Researcher: The target is a DUF3024 domain-containing protein from Actinomycetes, with this sequence: MAAVSTPEIHVRRIASYCAGRVPNHLRDQVQVVHNVRGSAVTIIETRPPWDGSDGEWTRRPIAQLRYDRRRWRLWWPDRRNRWHAVDAPAAHSPDPLLEILDDPTRAPFW

The starting binder is a nanobody with this sequence: QVQLVESGGGLVQPGRSLRLSCAASGYTLSNYAVAWYRQAPGKQRELVASISIFGSTYYADSVKGRFTISRDNGKNTVYLQMNSLKPEDTAVYYCNVYYLKYWGQGTQVTVSS

Folding the sequences together gives this model.
């Protein structure tokens, strides 16, 4: 393999998680998308301009999953969008880390 | 359009059981973590139980071993089975989809002799 890339099945799992976050009736008010860069997948919440203009939607990073040596790790953004590792074990697939995003007893990501 | 409807509450004697239901319309519950909260008069709302989209469950210490959260995706419903009820469990119980933070009217549970 000439370059390390994220497993396609795992990226599709993250994409499905994002796509299911927002009911259809709210999609004009908020969306959740993902962005793949190298071995990192960033989960992003987007919202239309607050003033109702047709301008670019805002983008707020929620979390980032980084793939290294066949393991995923979870990262969270501080208020200046600097990334910090979440205190959690590396995982063979995204699901254990996505569970952390949905856990109301852990730090709020949303 | 989009609703969460809690049901199954009532007045019961200590030691009895109730099963609460949280049914959604307008969206698919299996896409979300769902939580049950309760609020007793004069107290803050507290998390009682939750179930993740992957099936993992959480229980508050006060209800562990007595309450069980589950989901039935075929009925688009989440349940809270409450066994060995105590007077301290008296509260209005709410279900909530974590990310969306929608709240229903709740269902009253009263445990009294």
């Amino acid at each position: 393999m000439a370059a390390v890339s994220t497993p396609e099945i795992h990226v599709r799992r993250i994409a499905s998680y994002c796509a299911g976050r927002v009911p259809n009736h709210l999609r004009d008010q908020v969306q959740v998308v993902h962005n793949v860069r190298g071995s990192a997948v960033t989960i992003i919440e987007t919202r239309p301009p607050w003033d109702g203009s047709d301008g670019e939607w805002t983008r707020r990073p929620i979390a980032q999953l980084r793939y290294d040596r066949r393991r995923w790790r979870l990262w969270w953004p501080d208020r200046r969008n600097r990334w910090h590792a979440v205190d959690a074990p590396a995982a063979h697939s995204p699901d254990p880390l996505l569970e952390i995003l949905d856990d109301p007893t852990r730090a709020p990501f949303w | 359009q989009v609703q969460l409807v809690e049901s199954g509450g009532g007045l019961v004697q200590p030691g009895r059981s109730l099963r609460l239901s949280c049914a959604a319309s307008g969206y698919t519950l299996s896409n979300y973590a769902v939580a049950w909260y309760r609020q007793a008069p004069g107290k803050q709302r507290e998390l009682v139980a939750s179930i993740s989209i992957f099936g993992s469950t959480y229980y508050a210490d006060s209800v562990k071993g007595r309450f069980t959260i589950s989901r039935d995706n075929g009925k688009n419903t989440v349940y809270l089975q409450m066994n060995s009820l105590k007077p301290e469990d008296t509260a209005v119980y709410y279900c909530n989809v974590y990310y969306l933070k929608y709240w229903g009217q709740g269902t009253q549970v009263t445990v009294s002799s």

Modeller: All the structures and binding outcomes discussed here are computed, and none is measured.

Researcher: With residues numbered sequentially along each chain, what does Ile53Gln in the binder's CDR2 do?

Modeller: It is predicted to destabilize the complex. Ile53 rests against Tyr17 on a target helix, and with glutamine the binder has no reliable placement. A polar amide is probably a poorer partner for that aromatic ring than a hydrocarbon side chain. The starting design remains the current lead.

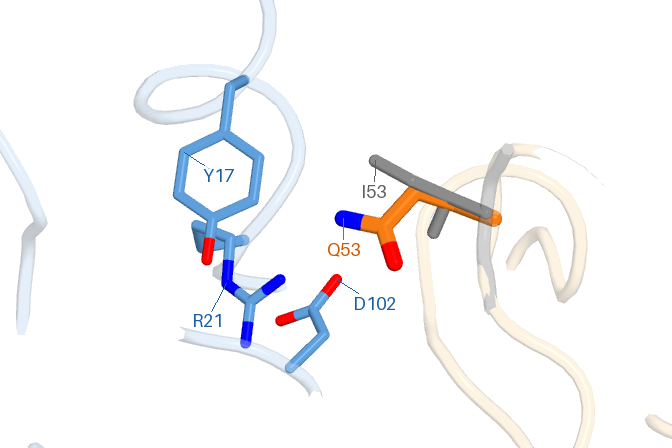
Ile53Gln is laid onto the earlier design's pose, with the old side chain gray, the new one orange, and target Tyr17, Arg21 and Asp102 blue. These views use one predicted model apiece and draw its polar contacts as dashes; some don't hold up in repeat predictions, and the text doesn't count them.

Researcher: What about Tyr99Arg in CDR3?

Modeller: That substitution is expected to hurt. Tyr99 lies against target Arg21 and Trp110 and hydrogen-bonds to target Glu45, whereas the mutant's binding geometry is uncertain. Arginine could in principle pair with the glutamate, but losing the ring and bringing a positive charge near Arg21 may cost more.

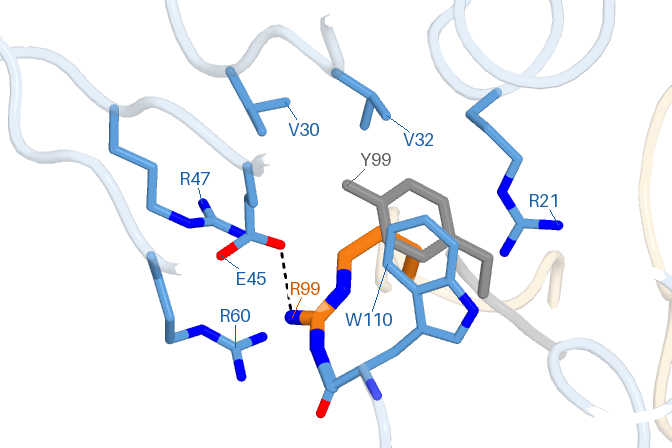
Tyr99Arg is shown with target residues including Arg21, Glu45 and Trp110.

Researcher: How does Phe54Asn in CDR2 fare?

Modeller: The prediction is a less stable complex. Phe54 covers Asp95, Leu98 and Glu99 along a target helix. No dependable arrangement emerges with asparagine, which is plausibly too small and polar to cover the leucine and the carbon portions of its acidic neighbours.

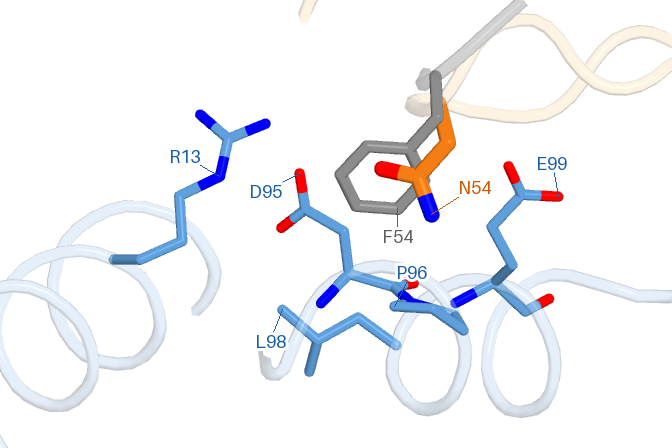
Phe54Asn is laid onto the earlier design's pose near target Asp95, Leu98 and Glu99.

Researcher: And Ser56Phe, in the same loop?

Modeller: It is expected to hurt. The serine hydroxyl hydrogen-bonds to target Glu99. Phenylalanine cannot supply that bond and needs much more room. Either could matter, though the mutant's position on the target is too uncertain to tell.

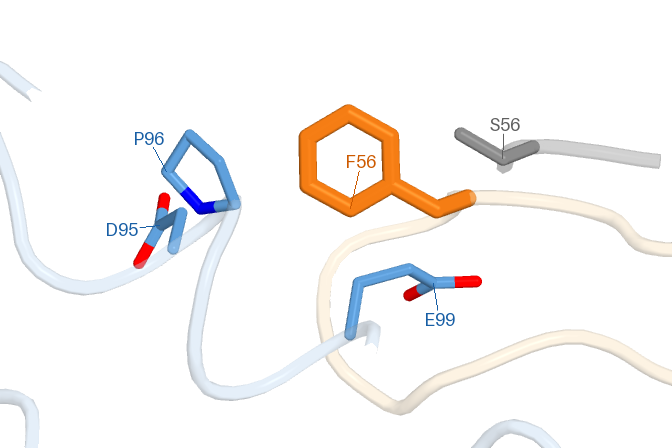
Ser56Phe appears beside target Asp95, Pro96 and Glu99.

Researcher: What happens with Tyr27Phe/Tyr99Ile, in CDR1 and CDR3?

Modeller: Together they are predicted to destabilize the complex, so the starting design is still the current lead. Tyr27 touches target Pro23, while Tyr99 engages target Arg21, Trp110 and Glu45. The mutant cannot be placed with confidence. Isoleucine is the more drastic change, removing both ring and hydroxyl, but the two effects cannot be separated.

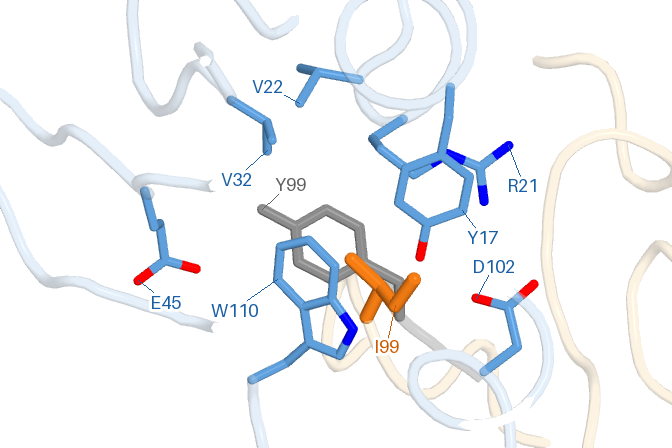
Tyr99Ile is shown among target residues including Arg21, Glu45 and Trp110.

Researcher: What does Lys101Gly in CDR3 do?

Modeller: It is predicted to stabilize the complex greatly, and this mutant becomes the current lead. Neither lysine nor glycine makes a lasting target contact here. Elsewhere, the backbone of binder Asn31 gains a hydrogen bond to target Arg21, while binder Tyr98 loses contact with target Pro104. Glycine permits backbone angles that other residues disfavor, so it may let the loop settle better, but the contacts alone do not explain so large a gain.

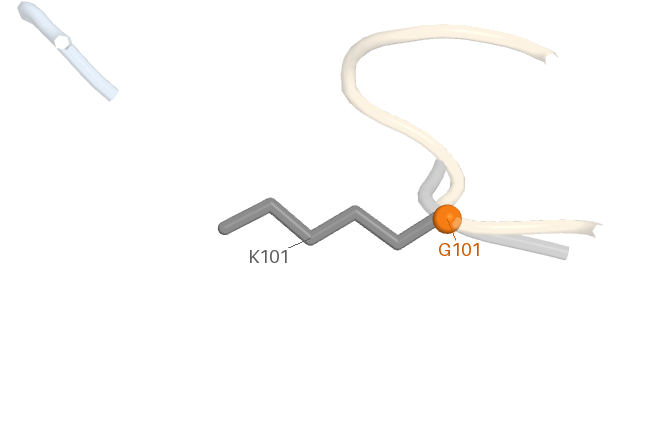
Lys101Gly is shown with no target residue close enough to be drawn.

Researcher: With Gly101 in place, how does Gly26Ser/Tyr58Gln compare?

Modeller: The pair is expected to hurt badly. Gly26 in CDR1 only grazes target His25, and Tyr58 in CDR2 leans on target Thr105. The mutant has no well-defined binding position. Serine might restrict the backbone, or glutamine might miss the broad contact a ring offers, but neither is tested alone.

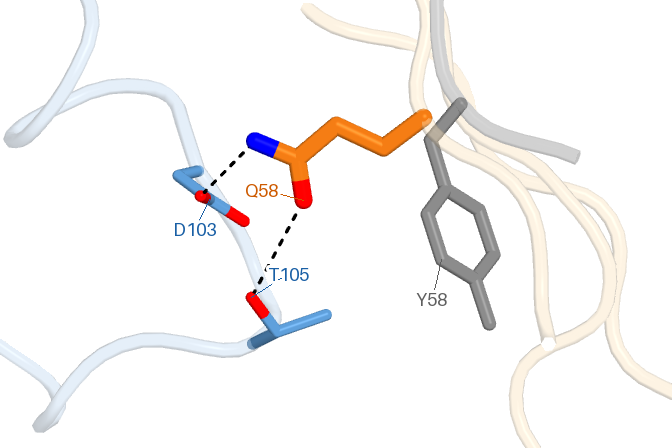
Tyr58Gln appears with target Asp103 and Thr105.

Researcher: What about Asn31Leu in CDR1?

Modeller: Strong destabilization is predicted. Asn31 sits against target Gly20 and hydrogen-bonds to its backbone, while its own backbone bonds to target Arg21. Leucine keeps only the bond to Arg21. A glycine leaves the target's polar backbone accessible, and a branched hydrocarbon probably suits that surface poorly.

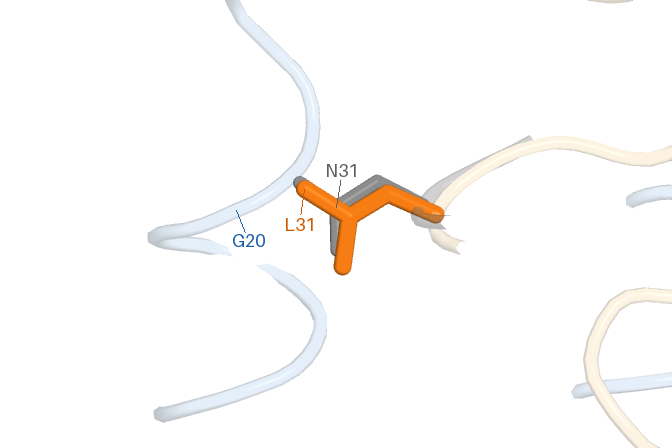
Asn31Leu is shown next to target Gly20.

Researcher: How does Tyr99His turn out?

Modeller: It is expected to hurt a great deal. Like tyrosine, histidine contacts target Arg21 and Trp110 and hydrogen-bonds to Glu45, and it adds a bond to Arg21. Elsewhere, binder Leu47 gains contact with target Pro104, while binder Tyr102 loses its hydrogen bond to target His25. These changes do not readily explain the size of the loss. Perhaps the smaller ring fills the site less well or shifts the binder to reach its partners.

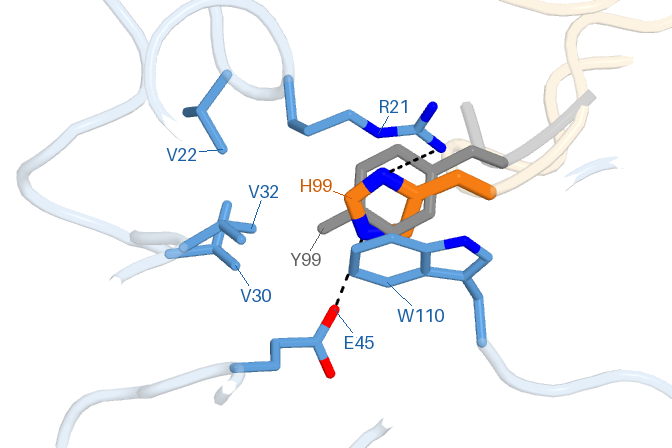
Tyr99His is drawn with target residues including Arg21, Glu45 and Trp110.

Researcher: And Tyr99Glu?

Modeller: That is predicted to destabilize the complex severely. Tyrosine's contacts with target Arg21, Trp110 and Glu45 give way to an uncertain arrangement. Glutamate might attract the arginine, but it has no ring and would probably be repelled by Glu45.

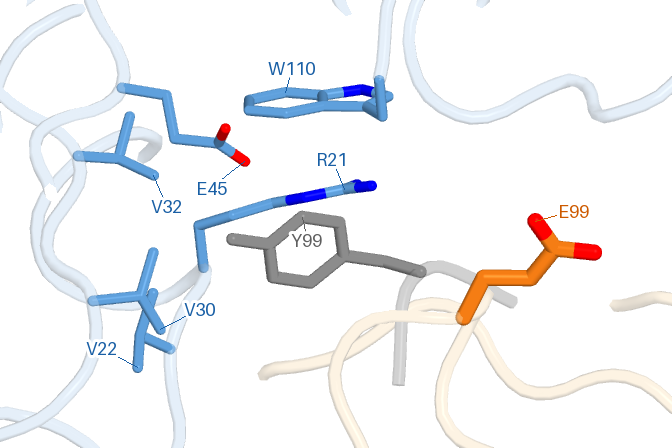
Tyr99Glu appears among target residues including Arg21, Val30, Glu45 and Trp110.

Researcher: What does Ile53Thr do in CDR2?

Modeller: It is expected to hurt, leaving the Lys101Gly mutant as the current lead. Threonine trades isoleucine's contact with target Tyr17 for a hydrogen bond to target Asp102, and binder Tyr98 regains contact with target Pro104. Taken with the glutamine result, this suggests that nonpolar contact with Tyr17 is worth more here than a polar group, which must give up water to form a bond.

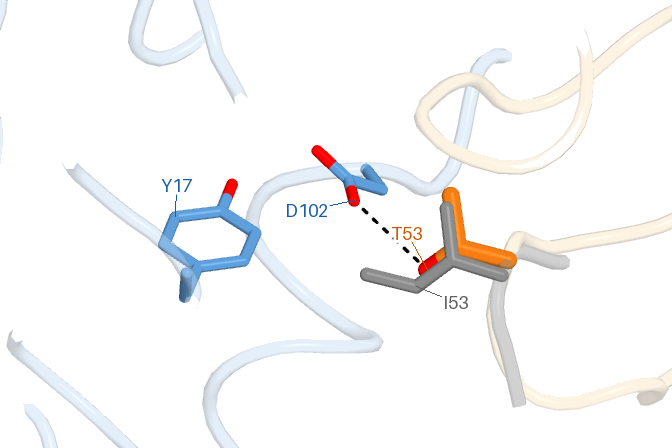
Ile53Thr is shown with target Tyr17 and Asp102.

Researcher: How does Thr28Ser in CDR1 fare?

Modeller: It is predicted to stabilize the complex and joins Gly101 in the current lead. Neither residue touches the target consistently. The substitution removes a methyl group and keeps the hydroxyl, and the contacts offer no explanation for the gain.

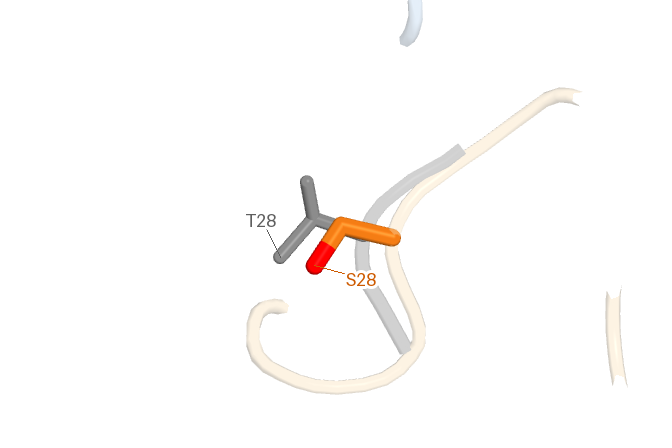
Thr28Ser is shown with no target residue near enough to be drawn.

Researcher: What about Ala33Asn, also in CDR1?

Modeller: A much less stable complex is predicted. Ala33 just brushes target Asp102, and with asparagine the binder has no trustworthy placement. A light contact need not mean spare room, and this position may accommodate only a small side chain.

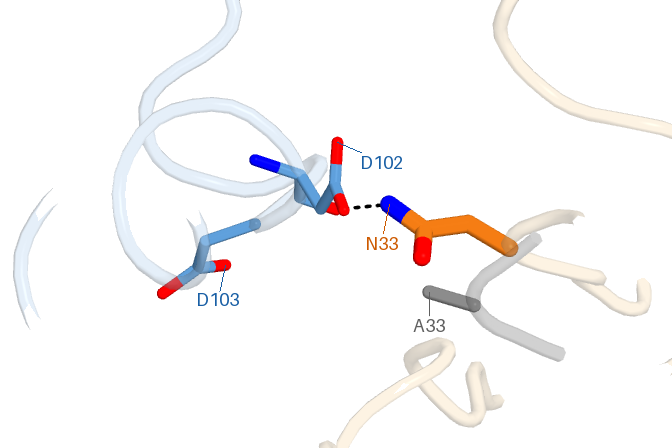
Ala33Asn appears beside target Asp102 and Asp103.

Researcher: What happens with Asn31His/Ser50Tyr, in CDR1 and CDR2?

Modeller: The pair is expected to help, and both substitutions enter the current lead. His31 does what Asn31 does in the preceding lead, touching target Gly20 and bonding through its backbone to target Arg21. Ser50 touches target Pro104, and Tyr50 keeps that contact while also lying against target Asp103 and hydrogen-bonding to it. Binder Tyr98 gains contact with Pro104 too. Fuller coverage of this target loop is a plausible reason, though neither substitution can take the credit alone.

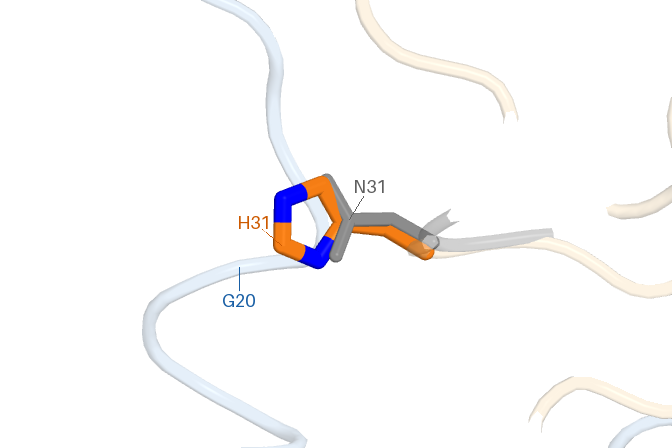
Asn31His is drawn next to target Gly20.

Researcher: How does Ser56Gly/Tyr102Phe compare, in CDR2 and CDR3?

Modeller: It is predicted to destabilize the complex. Ser56 hydrogen-bonds to target Glu99, which glycine hardly reaches. Binder Tyr102 rests against target His25 and hydrogen-bonds to it, whereas phenylalanine makes no persistent contact. Binder Tyr27 also shifts from target His25 to Pro23. Each substitution removes a bonding hydroxyl, so either or both could be responsible.

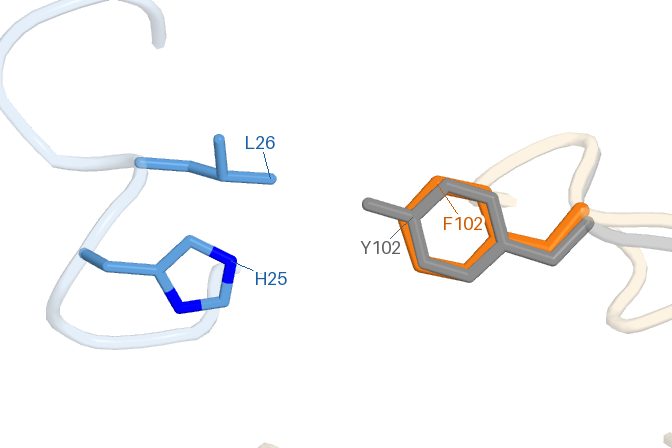
Tyr102Phe is shown with target His25 and Leu26.

Researcher: What does Tyr99Glu do on the current lead?

Modeller: Here too it is expected to hurt severely. Tyr99 still engages target Arg21, Trp110 and Glu45, and the glutamate mutant again lacks a reliable binding geometry. The substitutions adopted in between do not appear to make the tyrosine dispensable.

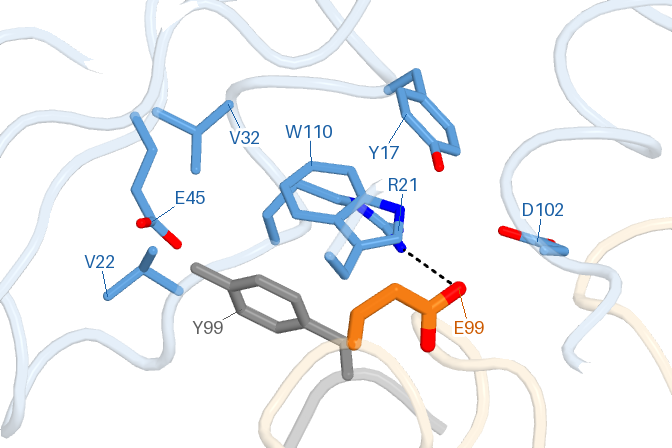
Tyr99Glu is drawn with target residues including Tyr17, Arg21, Glu45 and Trp110.

Researcher: And Tyr50Arg in CDR2?

Modeller: The prediction is strong destabilization. Arginine keeps the contact with target Pro104 and forms a salt bridge with target Asp103, replacing tyrosine's hydrogen bond and close fit against that aspartate. Binder Tyr58 also loses contact with target Thr105. The charge pair apparently fails to make up for the lost packing, perhaps because a flexible, charged side chain is costly to fix in place and strip of water.

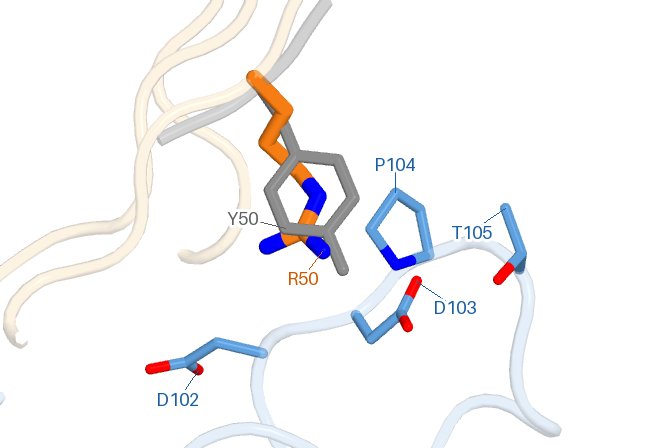
Tyr50Arg appears with target Asp102, Asp103, Pro104 and Thr105.

Researcher: What about Tyr32Ile in CDR1?

Modeller: It is expected to hurt greatly. Tyr32 lies against target Arg21 and hydrogen-bonds to its backbone, while isoleucine only skims target Arg21 and Asp102. Binder Tyr27 leaves target His25 and takes over those interactions with Arg21. Binder Val2 moves from target His25 to Pro23, and binder His31 loses its backbone bond to Arg21. Isoleucine lacks tyrosine's reach and hydroxyl, and the rearrangement seems to fill the gap at the expense of neighbouring contacts.

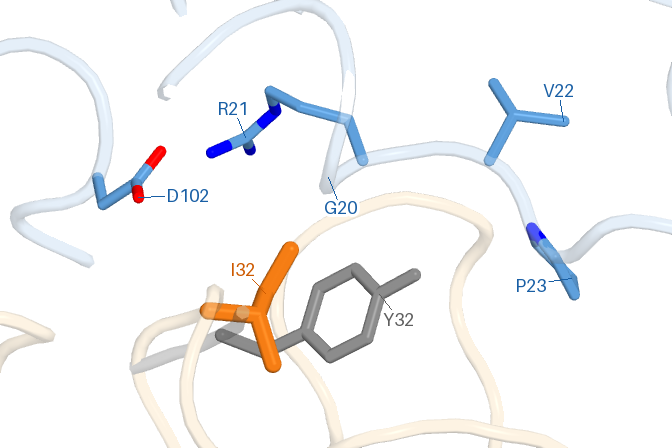
Tyr32Ile is shown with target residues including Arg21, Pro23 and Asp102.

Researcher: Which design comes out best overall?

Modeller: The one carrying Thr28Ser/Asn31His/Ser50Tyr/Lys101Gly. It is predicted to form a far more stable complex than the starting design, and its interface is modelled with confidence. Its sequence is: QVQLVESGGGLVQPGRSLRLSCAASGYSLSHYAVAWYRQAPGKQRELVAYISIFGSTYYADSVKGRFTISRDNGKNTVYLQMNSLKPEDTAVYYCNVYYLGYWGQGTQVTVSS

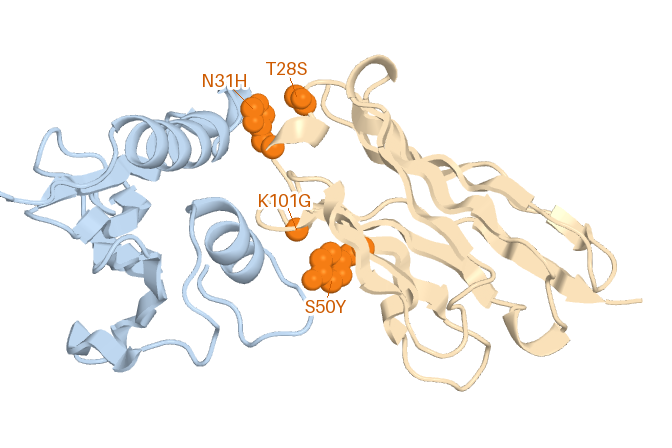
The whole final complex is shown with the target pale blue, the binder pale orange, and the side chains that differ from the start as orange spheres.

Researcher: What does this target want from a binder?

Modeller: The predictions favor tyrosines that combine close packing with hydrogen bonding. Binder Tyr99 serves target Arg21, Trp110 and Glu45, binder Tyr32 holds Arg21 and its backbone, and binder Tyr50 covers target Asp103 and Pro104. Binder Tyr102 at target His25 and binder Tyr58 at target Thr105 also look useful, though that evidence comes from paired substitutions.

Along the target's helices, they favor nonpolar side chains at binder positions 53 and 54, facing target Tyr17 and Leu98, and a small hydrogen-bond donor at binder position 56, facing target Glu99. Elsewhere in the binder, they favor alanine at 33 and asparagine or histidine over leucine at 31. Glycine at 101 and serine at 28 are preferred even without steady target contacts.

They argue against adding bulk at binder positions 33 or 56, making 53 or 54 polar, and exchanging the central tyrosines for smaller or charged residues. A new hydrogen bond or salt bridge is not expected to help here when it comes at the cost of existing packing.